Target sequence, a monooxygenase from Blastococcus: MPSFTLSLALRSSAPLDDDAVDRIRAAVRPDDPELRVWREPDRAVLHVATECTAVTLDAALDLGMDLADEVDEACPGRVFEVAAMGDEDSQVWRSGP

Starting binder sequence, an 88-residue minibinder: SYRYRVTVEDGTVTVTVDGVSKEGTIDLDKVPEDDGENQVELLFENESVNVLFIISVSRVDENGDRYVRVVTKDYLSDSTEDYEIRLR

The site centres on a target strand running from Ser90 to Ser95, with Met85 and an acidic loop (Asp87, Glu88, Asp89) at one end, Gly96 and Pro97 at the other, and helical Leu57 and Leu61 nearby. The binder's first strand pairs with it through backbone hydrogen bonds, while its seventh strand adds side-chain contacts. All structures and binding outcomes here are computed predictions, not measurements. Each step mutates the current lead, initially the starting binder, and is compared with it.

Binder Arg88, in the terminal loop, hydrogen-bonds to target Thr5, forms a salt bridge with Glu51 and rests against Met85. What is the binding consequence of Arg88Tyr?

Predicted binding is reduced, so the mutation is dropped. Tyrosine lies against target Asp87 and keeps none of the old contacts, which suggests that a bulky ring is a poor exchange for these polar links.

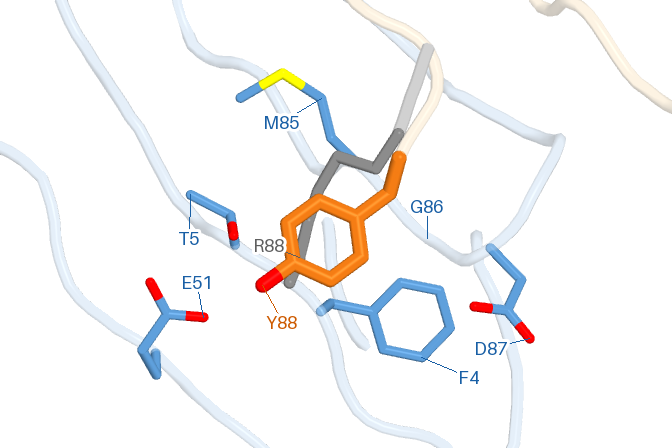
Arg88Tyr is shown with the old side chain in gray, the new one in orange and target residues, including Thr5, Glu51, Met85 and Asp87, in blue. Throughout, dashed lines are the polar contacts of just the one model drawn; a bond that most other predictions lack is treated as absent in the text.

On the first strand, binder Tyr4 pairs with the backbone of target Arg94, and also hydrogen-bonds to that residue and leans against it. In which direction, if any, does Tyr4Trp move binding?

Downward: predicted binding deteriorates sharply, and tyrosine stays. The variant cannot be placed reliably on the target, so it is only a guess that the larger ring, lacking a hydroxyl, fits poorly beside Arg94.

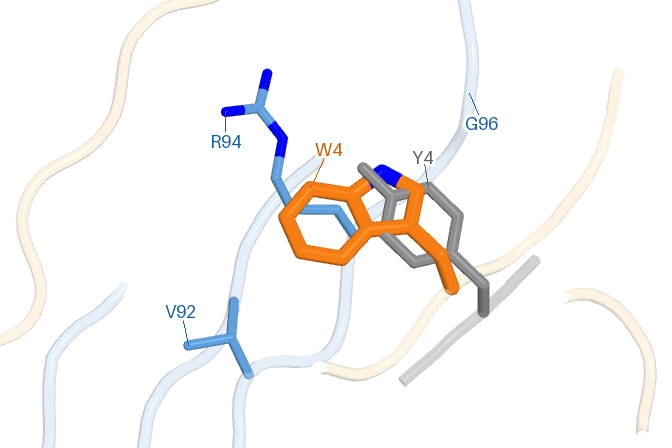
Tyr4Trp is shown with target Val92, Arg94 and Gly96.

Is binding lost with Arg88Ile, which replaces the binder arginine contacting target Thr5, Glu51 and Met85?

Yes, predicted binding declines steeply, and arginine is retained. No dependable arrangement of the complex emerges, though the inability of isoleucine's side chain to form hydrogen bonds may contribute.

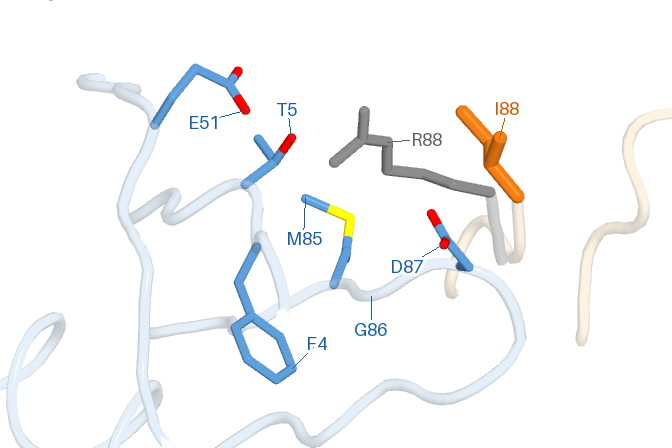
Arg88Ile is laid onto the earlier design's pose, with target Thr5, Glu51 and Met85.

Binder Ile85, on the seventh strand, sits against target Val92. What does Ile85Arg do to binding?

It impairs modelled binding and is set aside. Arginine reaches target Met85 and hydrogen-bonds to Ser90 instead. The binder shifts, its Tyr2 leaving target Gly96 and Pro97 to pair with Arg94. The hydrophobic contact with Val92 probably helps keep the strands aligned.

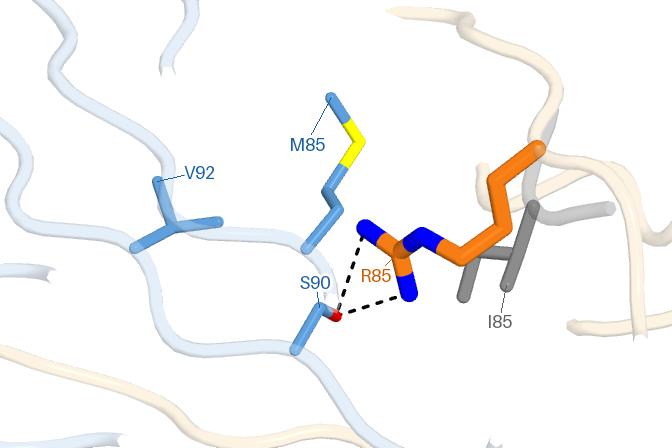
Ile85Arg is shown with target Met85, Ser90 and Val92, the old binder laid onto the new pose.

Binder Glu81, also on the seventh strand, forms a salt bridge with target Arg94. What is the impact of Glu81Gln on binding strength?

Predicted strength is essentially unaffected, and the current lead stands. The binder adopts a different pose, with glutamine only grazing target Phe80, Glu81 and Arg94. That rearrangement makes the value of the salt bridge itself hard to judge.

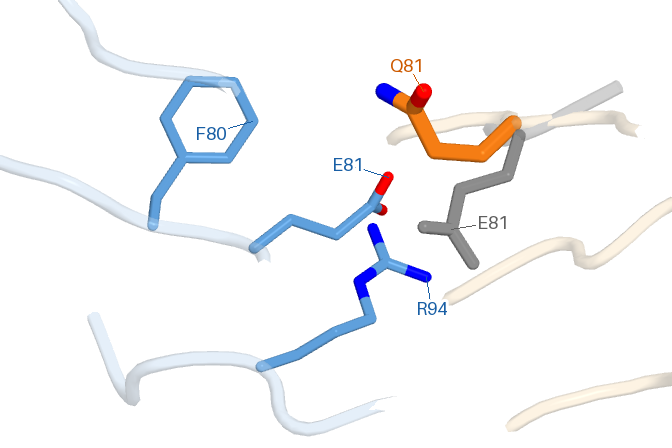
Glu81Gln is shown with target Phe80, Glu81 and Arg94, the old binder laid onto the new pose.

Binder Thr7, on the first strand, hydrogen-bonds to target Gln91. True or false: Thr7Ser makes a weaker binder?

True, it is predicted to be weaker, so threonine stays. Serine keeps a hydroxyl but finds no consistent partner on the target. Threonine's branched side chain favors strand conformations and may hold the hydroxyl in position.

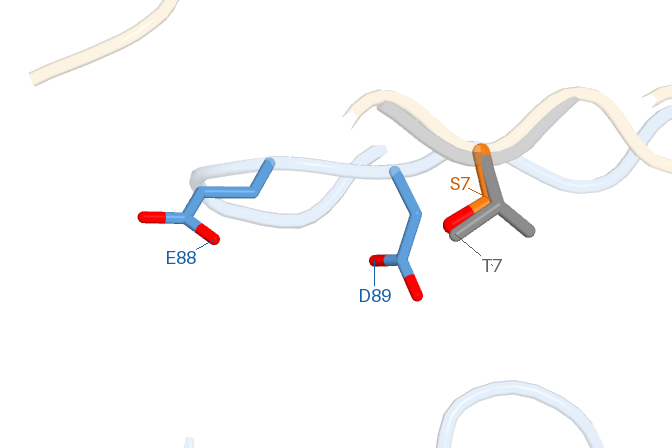
Thr7Ser is shown with target Glu88 and Asp89, the old binder laid onto the new pose.

Further along that strand, binder Glu9 lies against target Leu57 and the likewise negative Asp89. Which way, if at all, does binding change with Glu9Ser?

Upward: predicted binding improves greatly, and this variant becomes the current lead. Serine makes only faint contact with target Glu88 and Asp89. The likely benefit is relief from charge repulsion at the acidic loop, outweighing the lost packing.

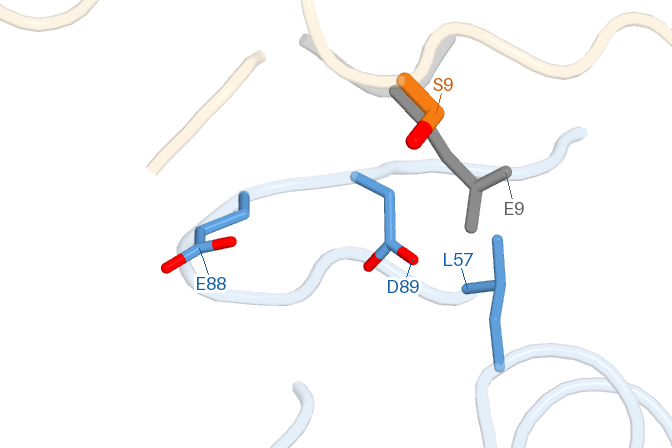
Glu9Ser is shown with target Leu57, Glu88 and Asp89.

Is binding lost with Thr7Ile, at the binder position that hydrogen-bonds to target Gln91?

Yes, computed binding declines heavily, and the mutation is discarded. Isoleucine touches Gln91 without the hydrogen bond. Binder Arg5 also loses target Leu61, although binder Arg88 gains a backbone bond to target Gly86. Taken with the serine result, this suggests that both threonine's hydroxyl and its branched shape matter.

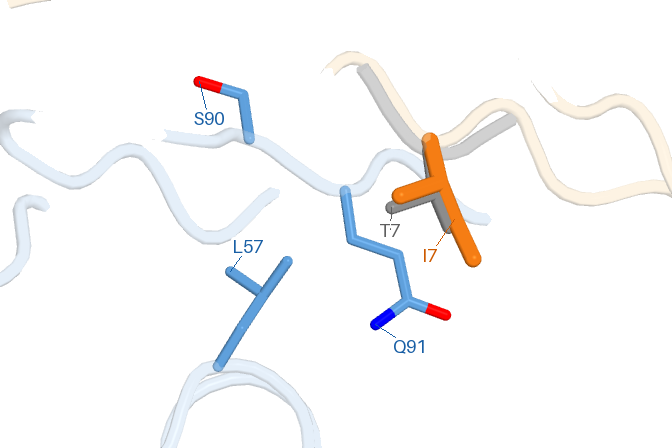
Thr7Ile is shown with target Leu57, Ser90 and Gln91.

Binder Tyr83, on the seventh strand, rests against target Arg94. How does Tyr83Asp affect binding?

It impairs predicted binding and is not kept. Aspartate forms a salt bridge with Arg94 but also approaches the negative target Glu81. The binder slides, its Tyr2 again trading target Gly96 for Arg94. The new ion pair apparently cannot offset the repulsion and the missing ring.

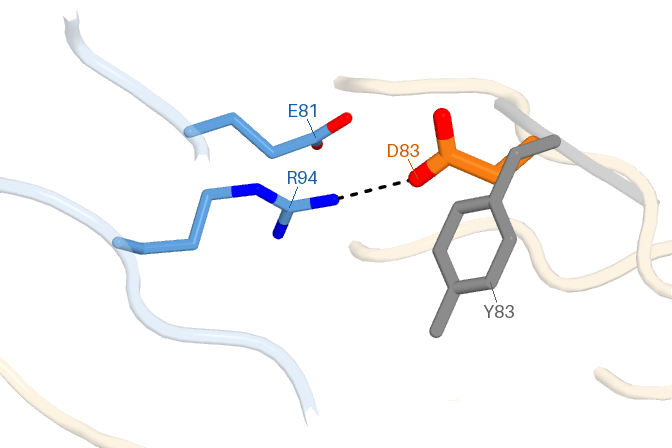
Tyr83Asp is shown with target Glu81 and Arg94, the old binder laid onto the new pose.

In the current lead, binder Glu81 forms its salt bridge with target Arg94 and also touches Pro97. What impact does Glu81Leu have on binding strength?

Predicted strength decreases greatly, so glutamate remains. The binder docks differently, with leucine against target Glu81 and Val92. Since glutamine is tolerated in the starting binder, lost polarity is a likelier cause than lost charge alone.

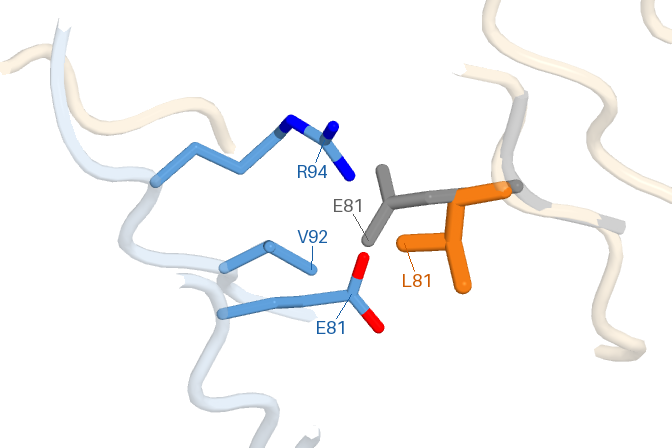
Glu81Leu is shown with target Glu81, Val92 and Arg94, the old binder laid onto the new pose.

Binder Arg3, on the first strand, lies against target Trp93 and Ser95. True or false: Arg3Ser weakens binding?

False, predicted binding becomes stronger, and the mutation joins Glu9Ser in the current lead. Serine stays against Trp93 and adds a hydrogen bond to it, while binder Asp74 gains contact with target Pro97. A short polar side chain may let this end of the interface settle more snugly.

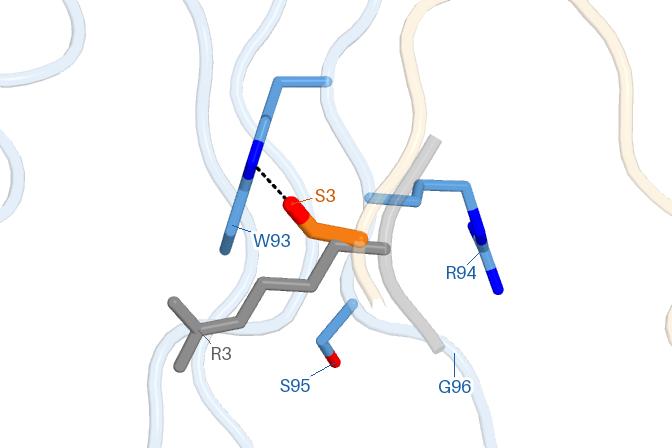
Arg3Ser is shown with target Trp93, Arg94, Ser95 and Gly96.

Binder Asp10, in the loop after the first strand, only brushes target Glu88. What does Asp10Lys mean for binding?

Predicted binding is essentially unaltered, and the current lead stands. Lysine's contact with Glu88 is just as marginal, probably too slight for the charge reversal to matter.

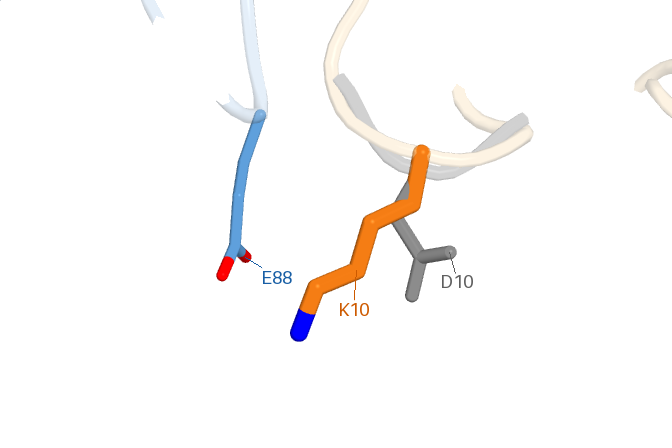
Asp10Lys is shown with target Glu88.

Binder Val8, on the first strand, pairs with the backbone of target Ser90. In which direction, if any, does Val8His move binding?

Downward: modelled binding deteriorates severely, and valine stays. The backbone pairing survives, but binder Arg86 loses its contact with target Met85 and its backbone hydrogen bond to Ser90. The larger, more polar histidine may dislodge the nearby end of the seventh strand.

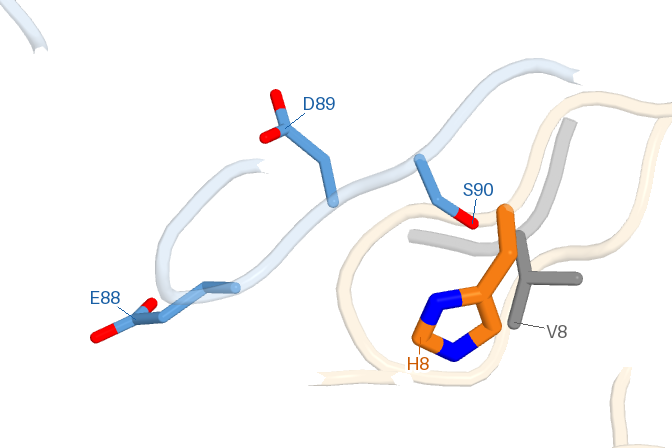
Val8His is shown with target Glu88, Asp89 and Ser90.

Binder Arg88 now hydrogen-bonds to target Thr5 and the backbones of target Ser3 and Met85, lies against Met85 and Gly86, and forms a salt bridge with Asp87. Is binding lost with Arg88Thr?

No, predicted binding is roughly preserved, though the mutation is not carried forward. Threonine simply hydrogen-bonds to the backbone of target Gly86. A small polar residue may suffice where tyrosine and isoleucine do not, with the caveat that those mutations are made in the starting binder.

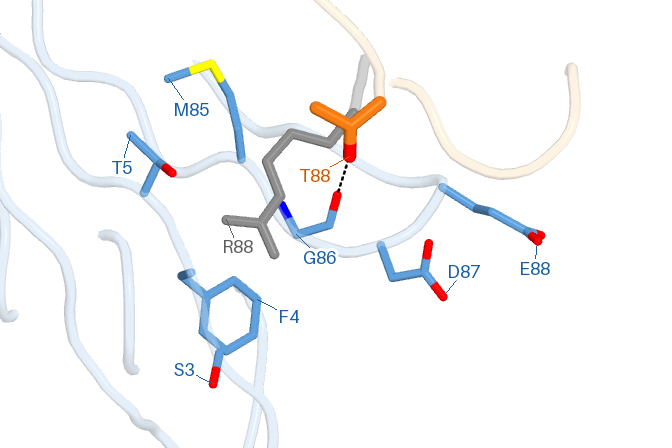
Arg88Thr is shown with target Ser3, Thr5, Met85, Gly86 and Asp87.

On the seventh strand, binder Arg86 touches target Met85 and uses its backbone to hydrogen-bond to Ser90. What does Arg86Val do to binding?

It leaves predicted binding about the same, and arginine is retained. Valine gives up Met85 but keeps the backbone bond, and binder Leu87 gains contact with target Asp89. The backbone seems to matter more here than the side chain.

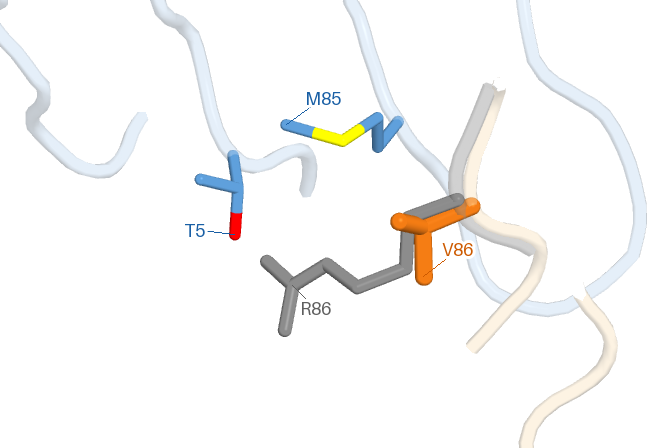
Arg86Val is shown with target Thr5 and Met85.

With Glu9Ser+Arg3Ser in place, binder Glu81 still forms its salt bridge with target Arg94. What is the impact of Glu81Gln in this setting?

Computed binding strength is again largely unaffected, so the current lead stands. Glutamine hydrogen-bonds to the backbone of target Ser95, while binder Tyr4 loses a side-chain hydrogen bond with target Arg94. The salt bridge appears dispensable when the replacement is polar.

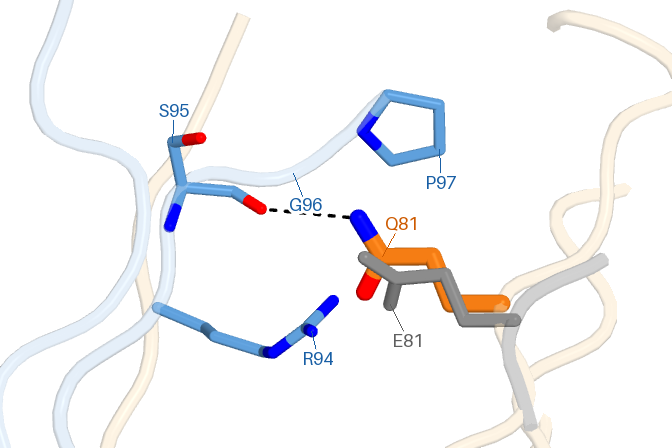
Glu81Gln is shown with target Arg94, Ser95, Gly96 and Pro97.

Binder Leu87, at the end of the seventh strand, scarcely reaches target Ser90. True or false: Leu87Val makes a weaker binder?

False, it is predicted to be stronger, and the current lead takes on the mutation. Valine only skims target Glu88, Asp89 and Ser90, so its own contacts do not explain the gain. Elsewhere, binder Arg5 acquires a salt bridge with target Asp62, perhaps because the strand-favoring valine subtly adjusts how the binder sits.

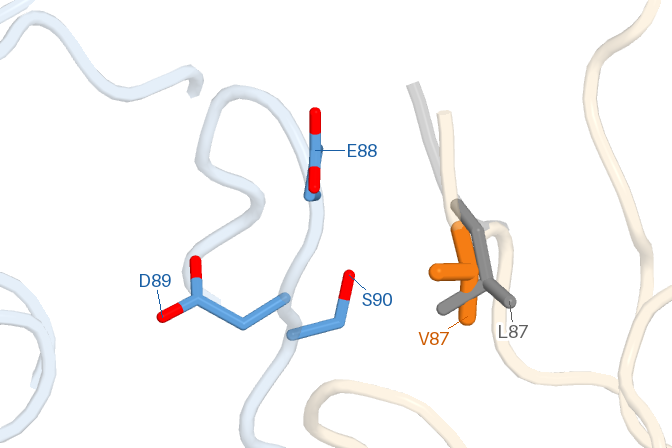
Leu87Val is shown with target Glu88, Asp89 and Ser90.

What is the binding consequence of Tyr83Trp, which replaces the binder ring resting against target Arg94?

Predicted binding is about unaltered, and tyrosine stays. Tryptophan keeps the Arg94 contact and also reaches target Val92. Alongside the aspartate result, this suggests that an aromatic face is useful here, while extra size adds little.

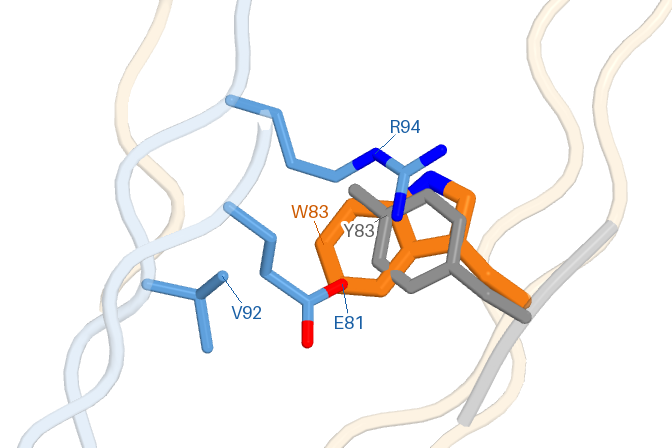
Tyr83Trp is shown with target Glu81, Val92 and Arg94.

The best design overall is Arg3Ser+Glu9Ser+Leu87Val, which has a confidently modelled interface and is predicted to bind far better than the start: SYSYRVTVSDGTVTVTVDGVSKEGTIDLDKVPEDDGENQVELLFENESVNVLFIISVSRVDENGDRYVRVVTKDYLSDSTEDYEIRVR

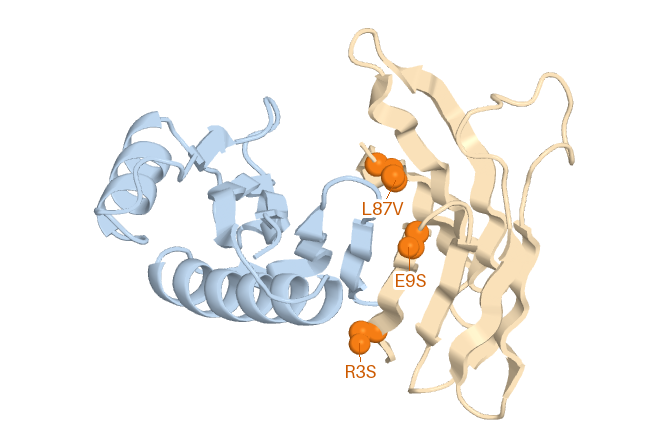
The whole final complex is shown with the target in pale blue, the binder in pale orange and the side chains from Arg3Ser+Glu9Ser+Leu87Val as orange spheres.

For this target, the predictions favor a binder strand whose Tyr2, Tyr4, Val6 and Val8 pair with the backbones of target Gly96, Arg94, Val92 and Ser90. Along that strand they favor a small polar residue at position 3 for target Trp93, tyrosine at 4, threonine at 7 for target Gln91, compact valine at 8, and a small neutral residue at 9 beside the acidic loop. Binder Arg5 adds contacts with target Leu61 and Asp62.

On the binder's seventh strand and tail, they favor a polar residue at 81 and an aromatic one at 83 near target Arg94, a hydrophobic one at 85 against target Val92, valine at 87, and arginine or threonine at 88. Binder positions 10 and 86 appear more forgiving. The predictions argue against negative charge at 9 or 83, bulkier residues at 4 or 8, serine or isoleucine at 7, leucine at 81, arginine at 85, and tyrosine or isoleucine at 88.